Scientist: Our target is a SnoaL-like domain-containing protein. Its site combines aromatic and aliphatic side chains with acidic loops, and the binder is a 78-residue miniprotein.

Target: MSLSVTGDKLNGMTENTTAHTTDHTTGTTFRPAGPPLPTWPAAPAPDTPSAVVTALWARMQARDWSGVAALLAPDAVVDWPVSAERLPDREAYVAVNAAYPEGWTVHEPRVIAQGSTVVSEVRVDHEEVGTHVAVSFWTVENGLITSGREYWTMPGSDPSPPWRAHHVRPL

Starting binder: PPFLFGPGLPAEILIKKFLLEMFAMKGDGIMEDWFREFIELYKEVKGREVSEEELRELRELFEKNFERIRRRVRRRRA

Predicted complex (target, then binder):
């Protein structure tokens, strides 16, 4: 029912997006380029709630799925209120993101933390379908994400109605 | 990210999101079957029926993107 592969999480599923023989890491000059590494700093061993969330997005951009999993508690729950979906545990969160069709780039997030609560805003550009923005509320305890609530959107998906047209300008 | 099928999105973007999701979920498929499914979604998203003229335009866009994305998916699997 739900097209949950869309978790439109930032993942590209490895094998379902590749149609031809790819050099599988051995010895040729025509290897497909790996996904771009992030250009912003992120700690390899994050020790604060904000560092955990910054690392989450950096590891997502790198398609480091085991590294993403290492930042979540096994039973971490992530809710998506916009689609009214729940990812019930770490495995579901990672799987949905890893399966997302390739072509996406995660840009440096804005991260604000207060105690164990972290908010991130991130822009993800997809070559085929355009810009997505997520505002995500995370709870981080003992270096692990225990829950999340992510509001994913695309600019323009909610049409601008005529009744306020004379009050607004385009972004 | 969740698949956002907002009524403000251009038709070609809706087509691309639909196709990317279908290839991810099903691997491959029959273009005509998927076009039929897409049109039902499109009507629901737009909240209206689709004229014959618009149907032709959507079919052309759908066929173009179906073949292009199919090739892209096949290259990545190779």
């Amino acid at each position: 029912m739900s097209l949950s592969v869309t978790g439109d999480k930032l993942n590209g599923m490895t094998e379902n997006t590749t149609a031809h023989t790819t050099d599988h890491t051995t010895g040729t000059t025509f290897r497909p380029a790996g996904p771009p590494l992030p250009t912003w700093p992120a700690a390899p061993a994050p020790d604060t709630p904000s560092a955990v969330v910054t690392a989450l997005w950096a590891r997502m951009q790198a398609r480091d799925w085991s590294g993403v999993a290492a930042l979540l508690a096994p039973d971490a729950v992530v809710d998506w209120p916009v689609s009214a979906e729940r990812l019930p545990d770490r495995e579901a969160y990672v799987a949905v993101n890893a399966a997302y069709p390739e072509g996406w780039t995660v840009h440096e997030p804005r991260v604000i933390a207060q105690g164990s609560t972290v908010v991130s805003e991130v822009r993800v550009d997809h070559e085929e379908v355009g810009t997505h923005v997520a505002v995500s509320f995370w709870t981080v305890e003992n270096g692990l994400i225990t829950s999340g609530r992510e509001y994913w959107t695309m600019p323009g998906s909610d049409p601008s109605p005529p009744w306020r047209a004379h009050h607004v300008r385009p972004l | 990210p969740p698949f956002l099928f907002g009524p403000g999105l251009p038709a070609e973007i809706l087509i691309k999101k639909f196709l990317l999701e279908m290839f991810a979920m099903k691997g491959d498929g029959i273009m005509e079957d998927w076009f039929r499914e897409f049109i039902e979604l499109y009507k629901e998203v737009k909240g209206r029926e689709v004229s014959e003229e618009e149907l032709r335009e959507l079919r052309e866009l759908f066929e173009k993107n179906f073949e292009r994305i199919r090739r892209r998916v096949r290259r990545r699997r190779a």

Colleague: Every structure and outcome here is computed, not measured. The binder starts out meeting the target through its N-terminal loop and its first and third helices.

Scientist: Should I expect Phe3Val/Glu21Pro to leave binding intact, or change it?

Colleague: Expect a change for the worse, with no reliable pose. Binder Phe3 only grazes target Tyr100, and binder Glu21 has no stable partner. Proline may disrupt helix 1, but either swap could be responsible.

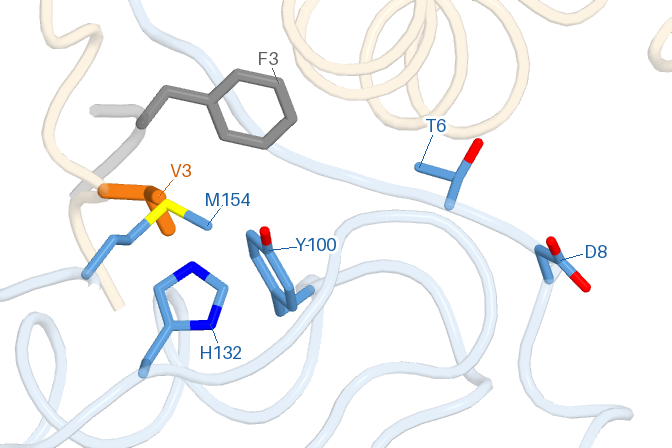
Phe3Val near target Tyr100 and His132, with the old side chain gray, the new one orange and target residues blue. Throughout, dashed lines are the polar contacts of just the one model drawn; the text goes by what most predictions agree on, which may be fewer bonds.

Scientist: Is the binder improved by Leu4Val?

Colleague: It appears not; predicted binding is about the same. The shorter loop residue keeps target Thr153 and trades Val82 for Trp152, while the binder shifts and its Lys16 loses a salt bridge to target Glu128.

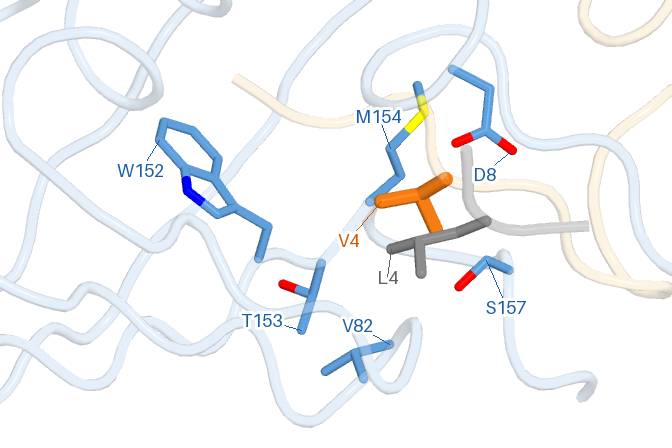
Leu4Val beside target Val82, Trp152 and Thr153.

Scientist: Rank Leu9His/Arg76Phe against the current lead: which binds more strongly?

Colleague: The lead, by a wide predicted margin. Its loop Leu9 rests against target Ser157, and its helix 3 Arg76 against target Glu102. The mutant cannot be placed reliably; perhaps phenylalanine suits that acidic neighborhood poorly, though the histidine could also matter.

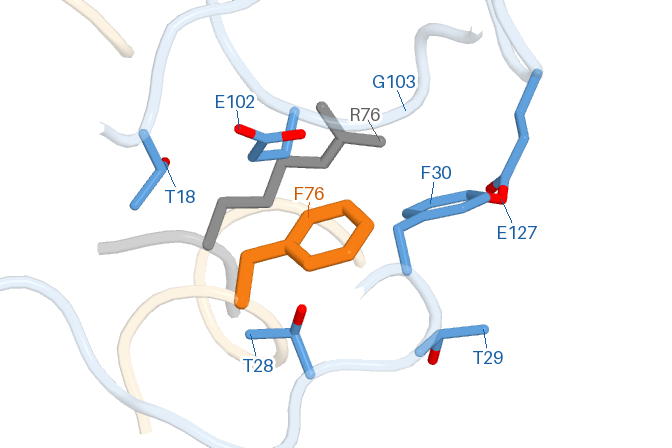
Arg76Phe near target Glu102 and Glu127.

Scientist: Would Ala78Val change binding?

Colleague: It is predicted to leave it intact. The binder's last residue has no lasting contact, and valine merely brushes target His20 in a shifted pose.

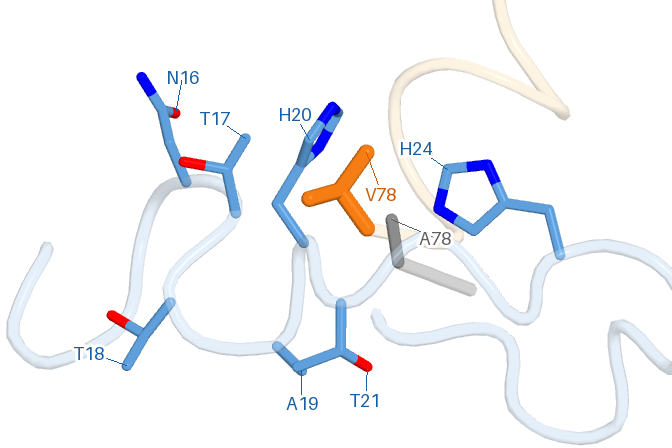
Ala78Val near target His20.

Scientist: Does Lys17Glu/Arg77Gln improve things?

Colleague: It appears not; modelled binding worsens greatly and the pose becomes uncertain. Binder Lys17, in helix 1, touches target Val129 and Met154 and hydrogen-bonds to His132, whereas binder Arg77 has no regular partner. A glutamate might be repelled by the target's nearby acidic loop.

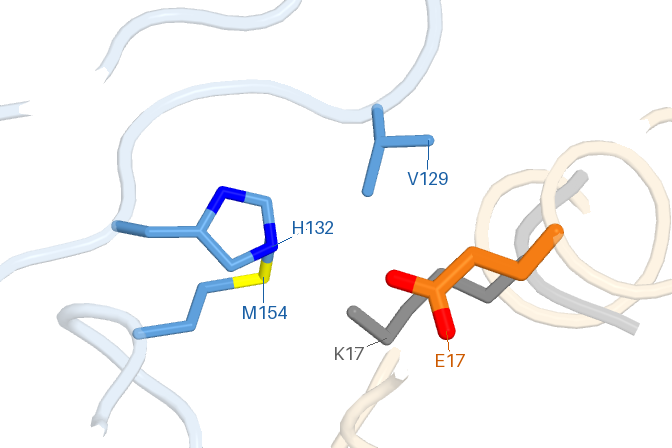
Lys17Glu beside target Val129, His132 and Met154.

Scientist: Which binds more strongly, Pro2Arg/Phe3Leu or the current lead?

Colleague: The lead, still our starting design, is predicted to. Its Pro2 nestles against target Trp80 and Trp152. The mutant removes two neighboring rings from the loop and has no dependable pose to show which matters.

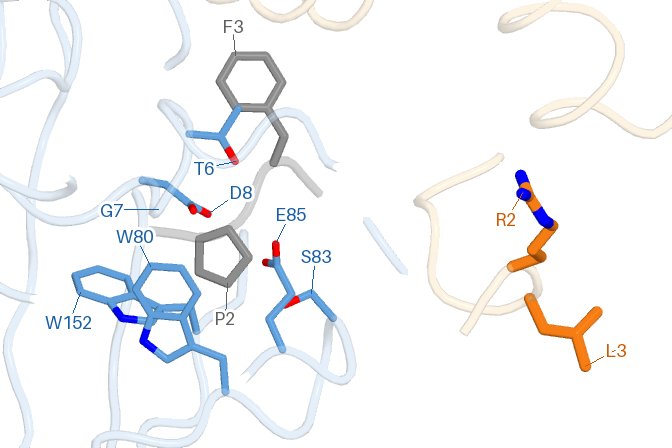
Pro2Arg/Phe3Leu laid onto the earlier pose, near target Trp80, Glu85 and Trp152.

Scientist: Should I expect Leu4Val/Met25Ala to change binding?

Colleague: Expect it to stay much the same. In a shifted pose, binder Val4 keeps target Val82 but loses Thr153. Binder Met25, in helix 1, has no stable contact to lose, and alanine only skims target Leu3.

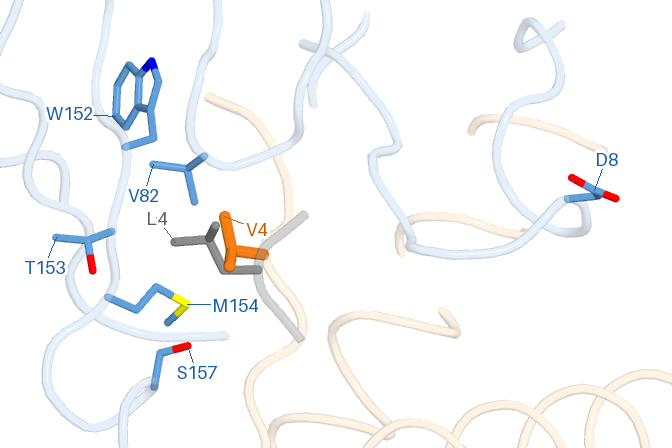
Leu4Val near target Val82 and Thr153.

Scientist: Is the binder improved by Pro2Lys/Lys17Met?

Colleague: It appears so in the prediction, and this becomes the current lead. Binder Lys2 keeps both tryptophan contacts and adds a hydrogen bond to target Ser83 and a salt bridge to Glu85. Its hydrocarbon stem and charged tip plausibly suit this mixed surface, though the earlier arginine mutant suggests charge is no guarantee. Binder Met17 keeps target Val129 and Met154 but gives up the His132 hydrogen bond. As the pose shifts, binder Pro1 reaches target Asn97, and binder Phe3 reaches target Pro101 and His126. Neither swap can claim sole credit.

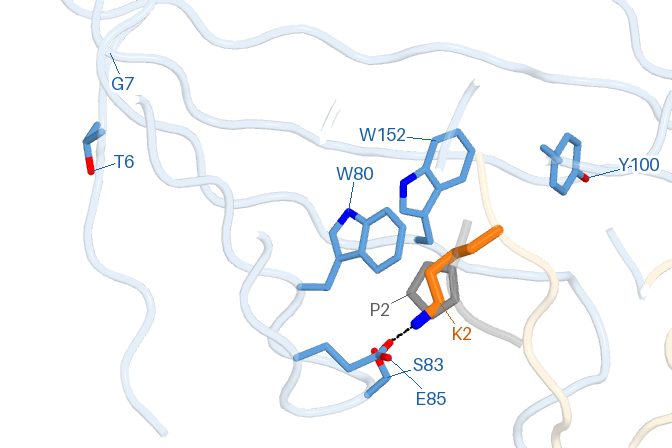
Pro2Lys beside target Trp80, Ser83, Glu85 and Trp152.

Scientist: How does Lys16Met/Arg68Lys rank against the current lead?

Colleague: The lead is predicted to bind far more strongly. Its Lys16 and Arg68, from helices 1 and 3, both form salt bridges to target Glu128. Removing one charge and shortening the other side chain may undo that pairing, but the mutant's pose is unresolved.

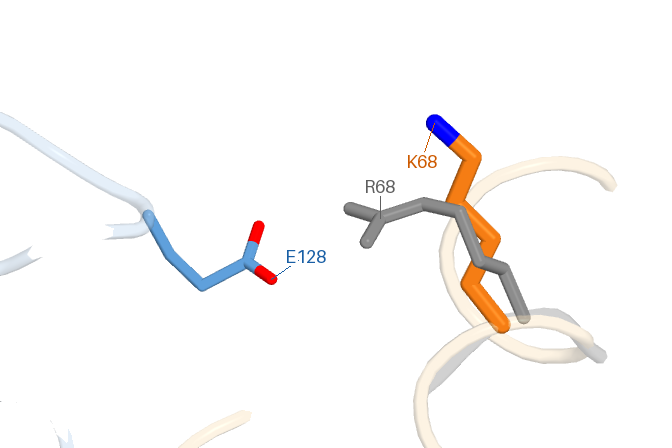
Arg68Lys laid onto the earlier pose, near target Glu128.

Scientist: Would Pro1Leu/Leu4Phe leave binding intact?

Colleague: No, computed binding worsens. Binder Leu1 keeps proline's partners, adds target Val124 and makes a backbone hydrogen bond to Asn97. However, binder Phe4 loses target Trp152, and binder Gly8 loses its backbone hydrogen bond to target Ser157. The bulky ring may displace the loop.

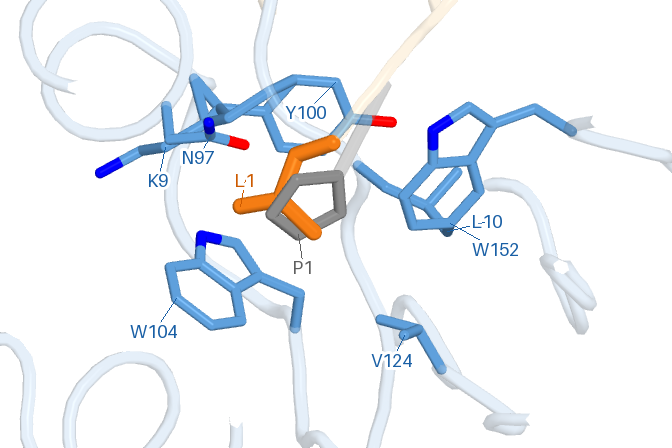
Pro1Leu among target Asn97, Tyr100, Trp104, Val124 and Trp152.

Scientist: Is Leu9Phe/Met17Ala an improvement?

Colleague: It appears not; predicted binding falls sharply, with no trustworthy pose. In the lead, both residues touch target Met154, with binder Leu9 also on target Ser157 and binder Met17 on target Val129. Phenylalanine could crowd the loop, or alanine could leave a gap.

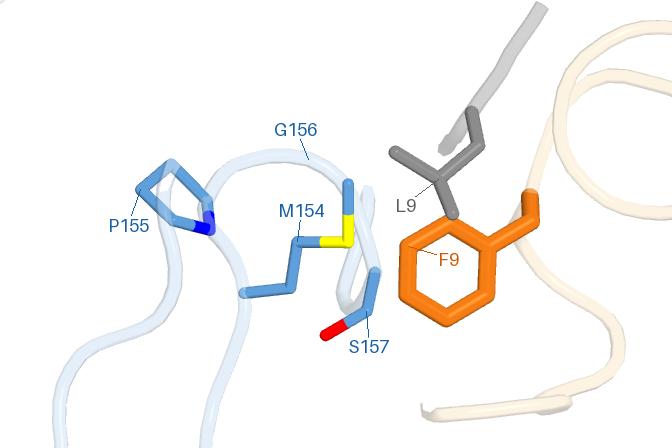
Leu9Phe near target Met154 and Ser157.

Scientist: Which is stronger, Pro1Met/Met17Lys or the current lead?

Colleague: The lead, as modelled. Binder Met1 reaches target Met60 and makes a backbone hydrogen bond to Asn97, and binder Lys17 regains its hydrogen bond to target His132, which binder Phe3 stops touching. These contacts don't readily explain the decline.

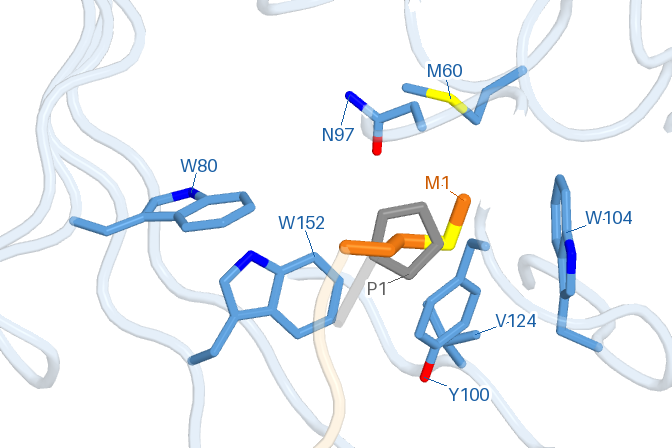
Pro1Met among target Met60, Asn97, Tyr100 and Trp104.

Scientist: Should I expect Leu4Val/Leu9Val to change binding?

Colleague: Expect a change for the better, making this the current lead. Binder Val4 keeps target Trp152 and Met154, adds Thr153 and His132, and forms a backbone hydrogen bond to that histidine. Binder Val9 keeps target Met154 and Ser157. Smaller side chains may let the loop settle closer. Since Leu4Val alone makes no difference in the starting design, the gain may depend on Val9 or the swaps already carried forward.

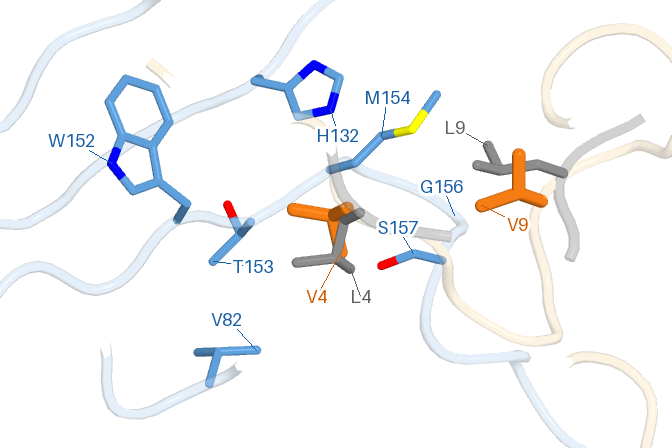
Leu4Val/Leu9Val beside target His132, Trp152, Met154 and Ser157.

Scientist: Does Phe3Asn/Lys16Met improve the binder?

Colleague: It appears not; modelled binding is much worse, and the placement is uncertain. Binder Phe3 now lies against target Tyr100, Pro101, His126 and Val129, a patch that small, polar asparagine probably covers poorly. Methionine also cannot replace the salt bridge to target Glu128, so both swaps are suspects.

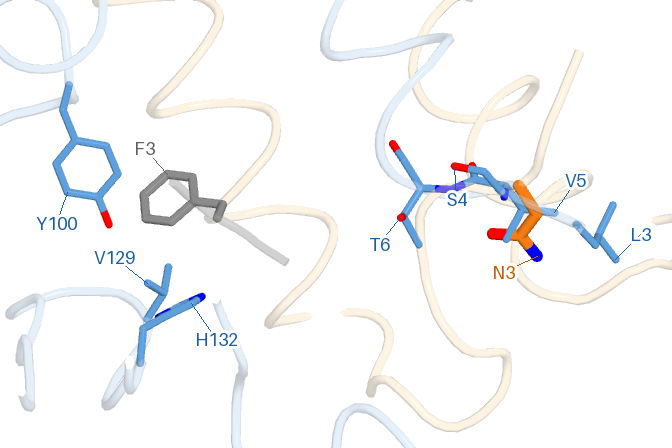
Phe3Asn laid onto the earlier pose, near target Tyr100 and Val129.

Scientist: Rank Lys26Glu against the current lead.

Colleague: The mutant is predicted to be stronger and takes over as lead. Neither side chain at this helix 1 position holds a target contact, and the shifted pose separates binder Pro7 from target Pro159. The contacts leave the gain unexplained.

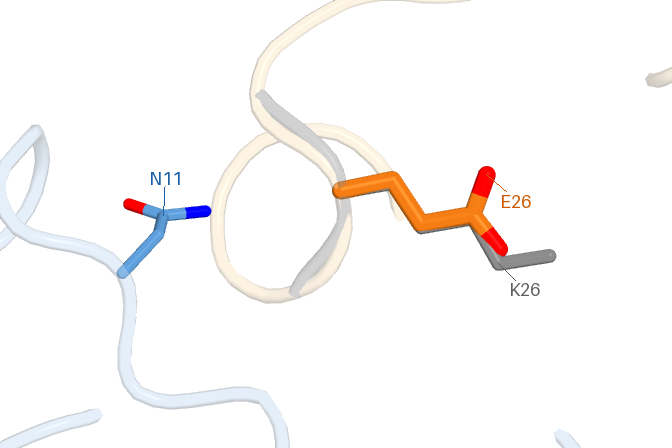
Lys26Glu near target Asn11, with the old binder laid onto the new pose.

Scientist: Would Phe3Leu/Pro7His leave binding intact, or change it?

Colleague: Change it, much for the worse in the prediction. Binder Leu3 keeps target Tyr100 but loses Pro101, His126 and Val129, and neighboring binder Lys2 loses its bonds to target Ser83 and Glu85. Binder His7, like the proline, only grazes the target. The aromatic ring may brace this loop, although its effect isn't isolated.

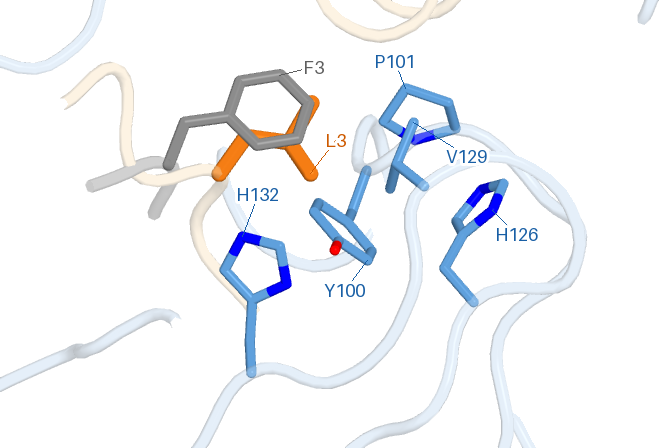
Phe3Leu near target Tyr100, Pro101, His126 and Val129.

Scientist: Is the binder improved by Met25Gln/Glu26His?

Colleague: It appears not; computed binding hardly changes. Binder Met25 only brushes target Lys9, and neither new helix 1 residue finds a lasting partner.

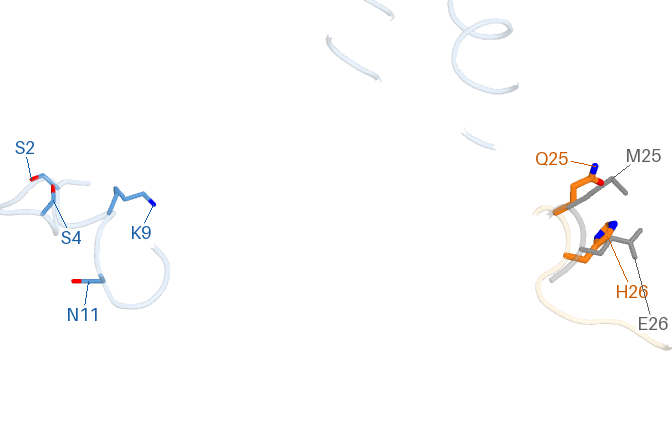
Met25Gln/Glu26His near target Lys9 and Asn11.

Scientist: Which design is best overall?

Colleague: The one carrying Pro2Lys/Leu4Val/Leu9Val/Lys17Met/Lys26Glu. It is predicted to bind far better than the start, with a confidently modelled interface.

Final binder: PKFVFGPGVPAEILIKMFLLEMFAMEGDGIMEDWFREFIELYKEVKGREVSEEELRELRELFEKNFERIRRRVRRRRA

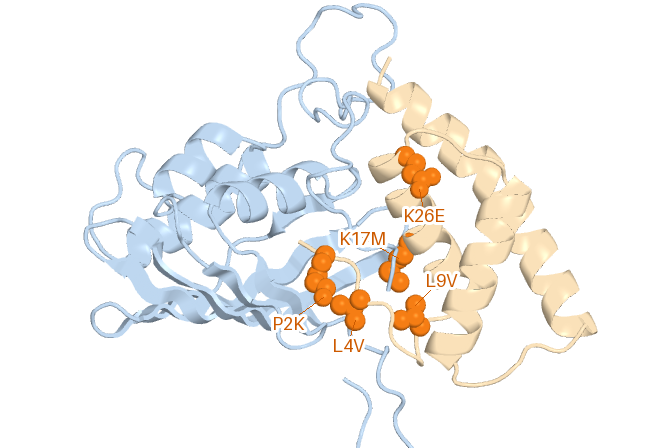
The final complex, with the target pale blue, the binder pale orange and the changed side chains as orange spheres.

Scientist: So what does this target want from a binder?

Colleague: The predictions favor a closely fitted N-terminal loop. That means proline at binder position 1 against target Tyr100, Trp104 and Trp152, lysine at 2 reaching past target Trp80 to Glu85, and phenylalanine at 3 covering target Pro101, His126 and Val129. Compact valines suit positions 4 and 9, with backbone hydrogen bonds from positions 4 and 8 to target His132 and Ser157.

From the helices, they favor hydrophobic Ile13 and Met17 against target Val129, and positive charges at binder positions 16, 68, 72 and 76 facing target Glu127 and Glu128. Glutamate is preferred to lysine at binder position 26, for unclear reasons.

They disfavor mutants that replace binder Pro1 or Phe3, put rings at 4 or 9, put glutamate or alanine at 17, introduce proline into helix 1, or remove charges facing the acidic loop. Each of those warnings comes from paired swaps, so individual blame remains uncertain.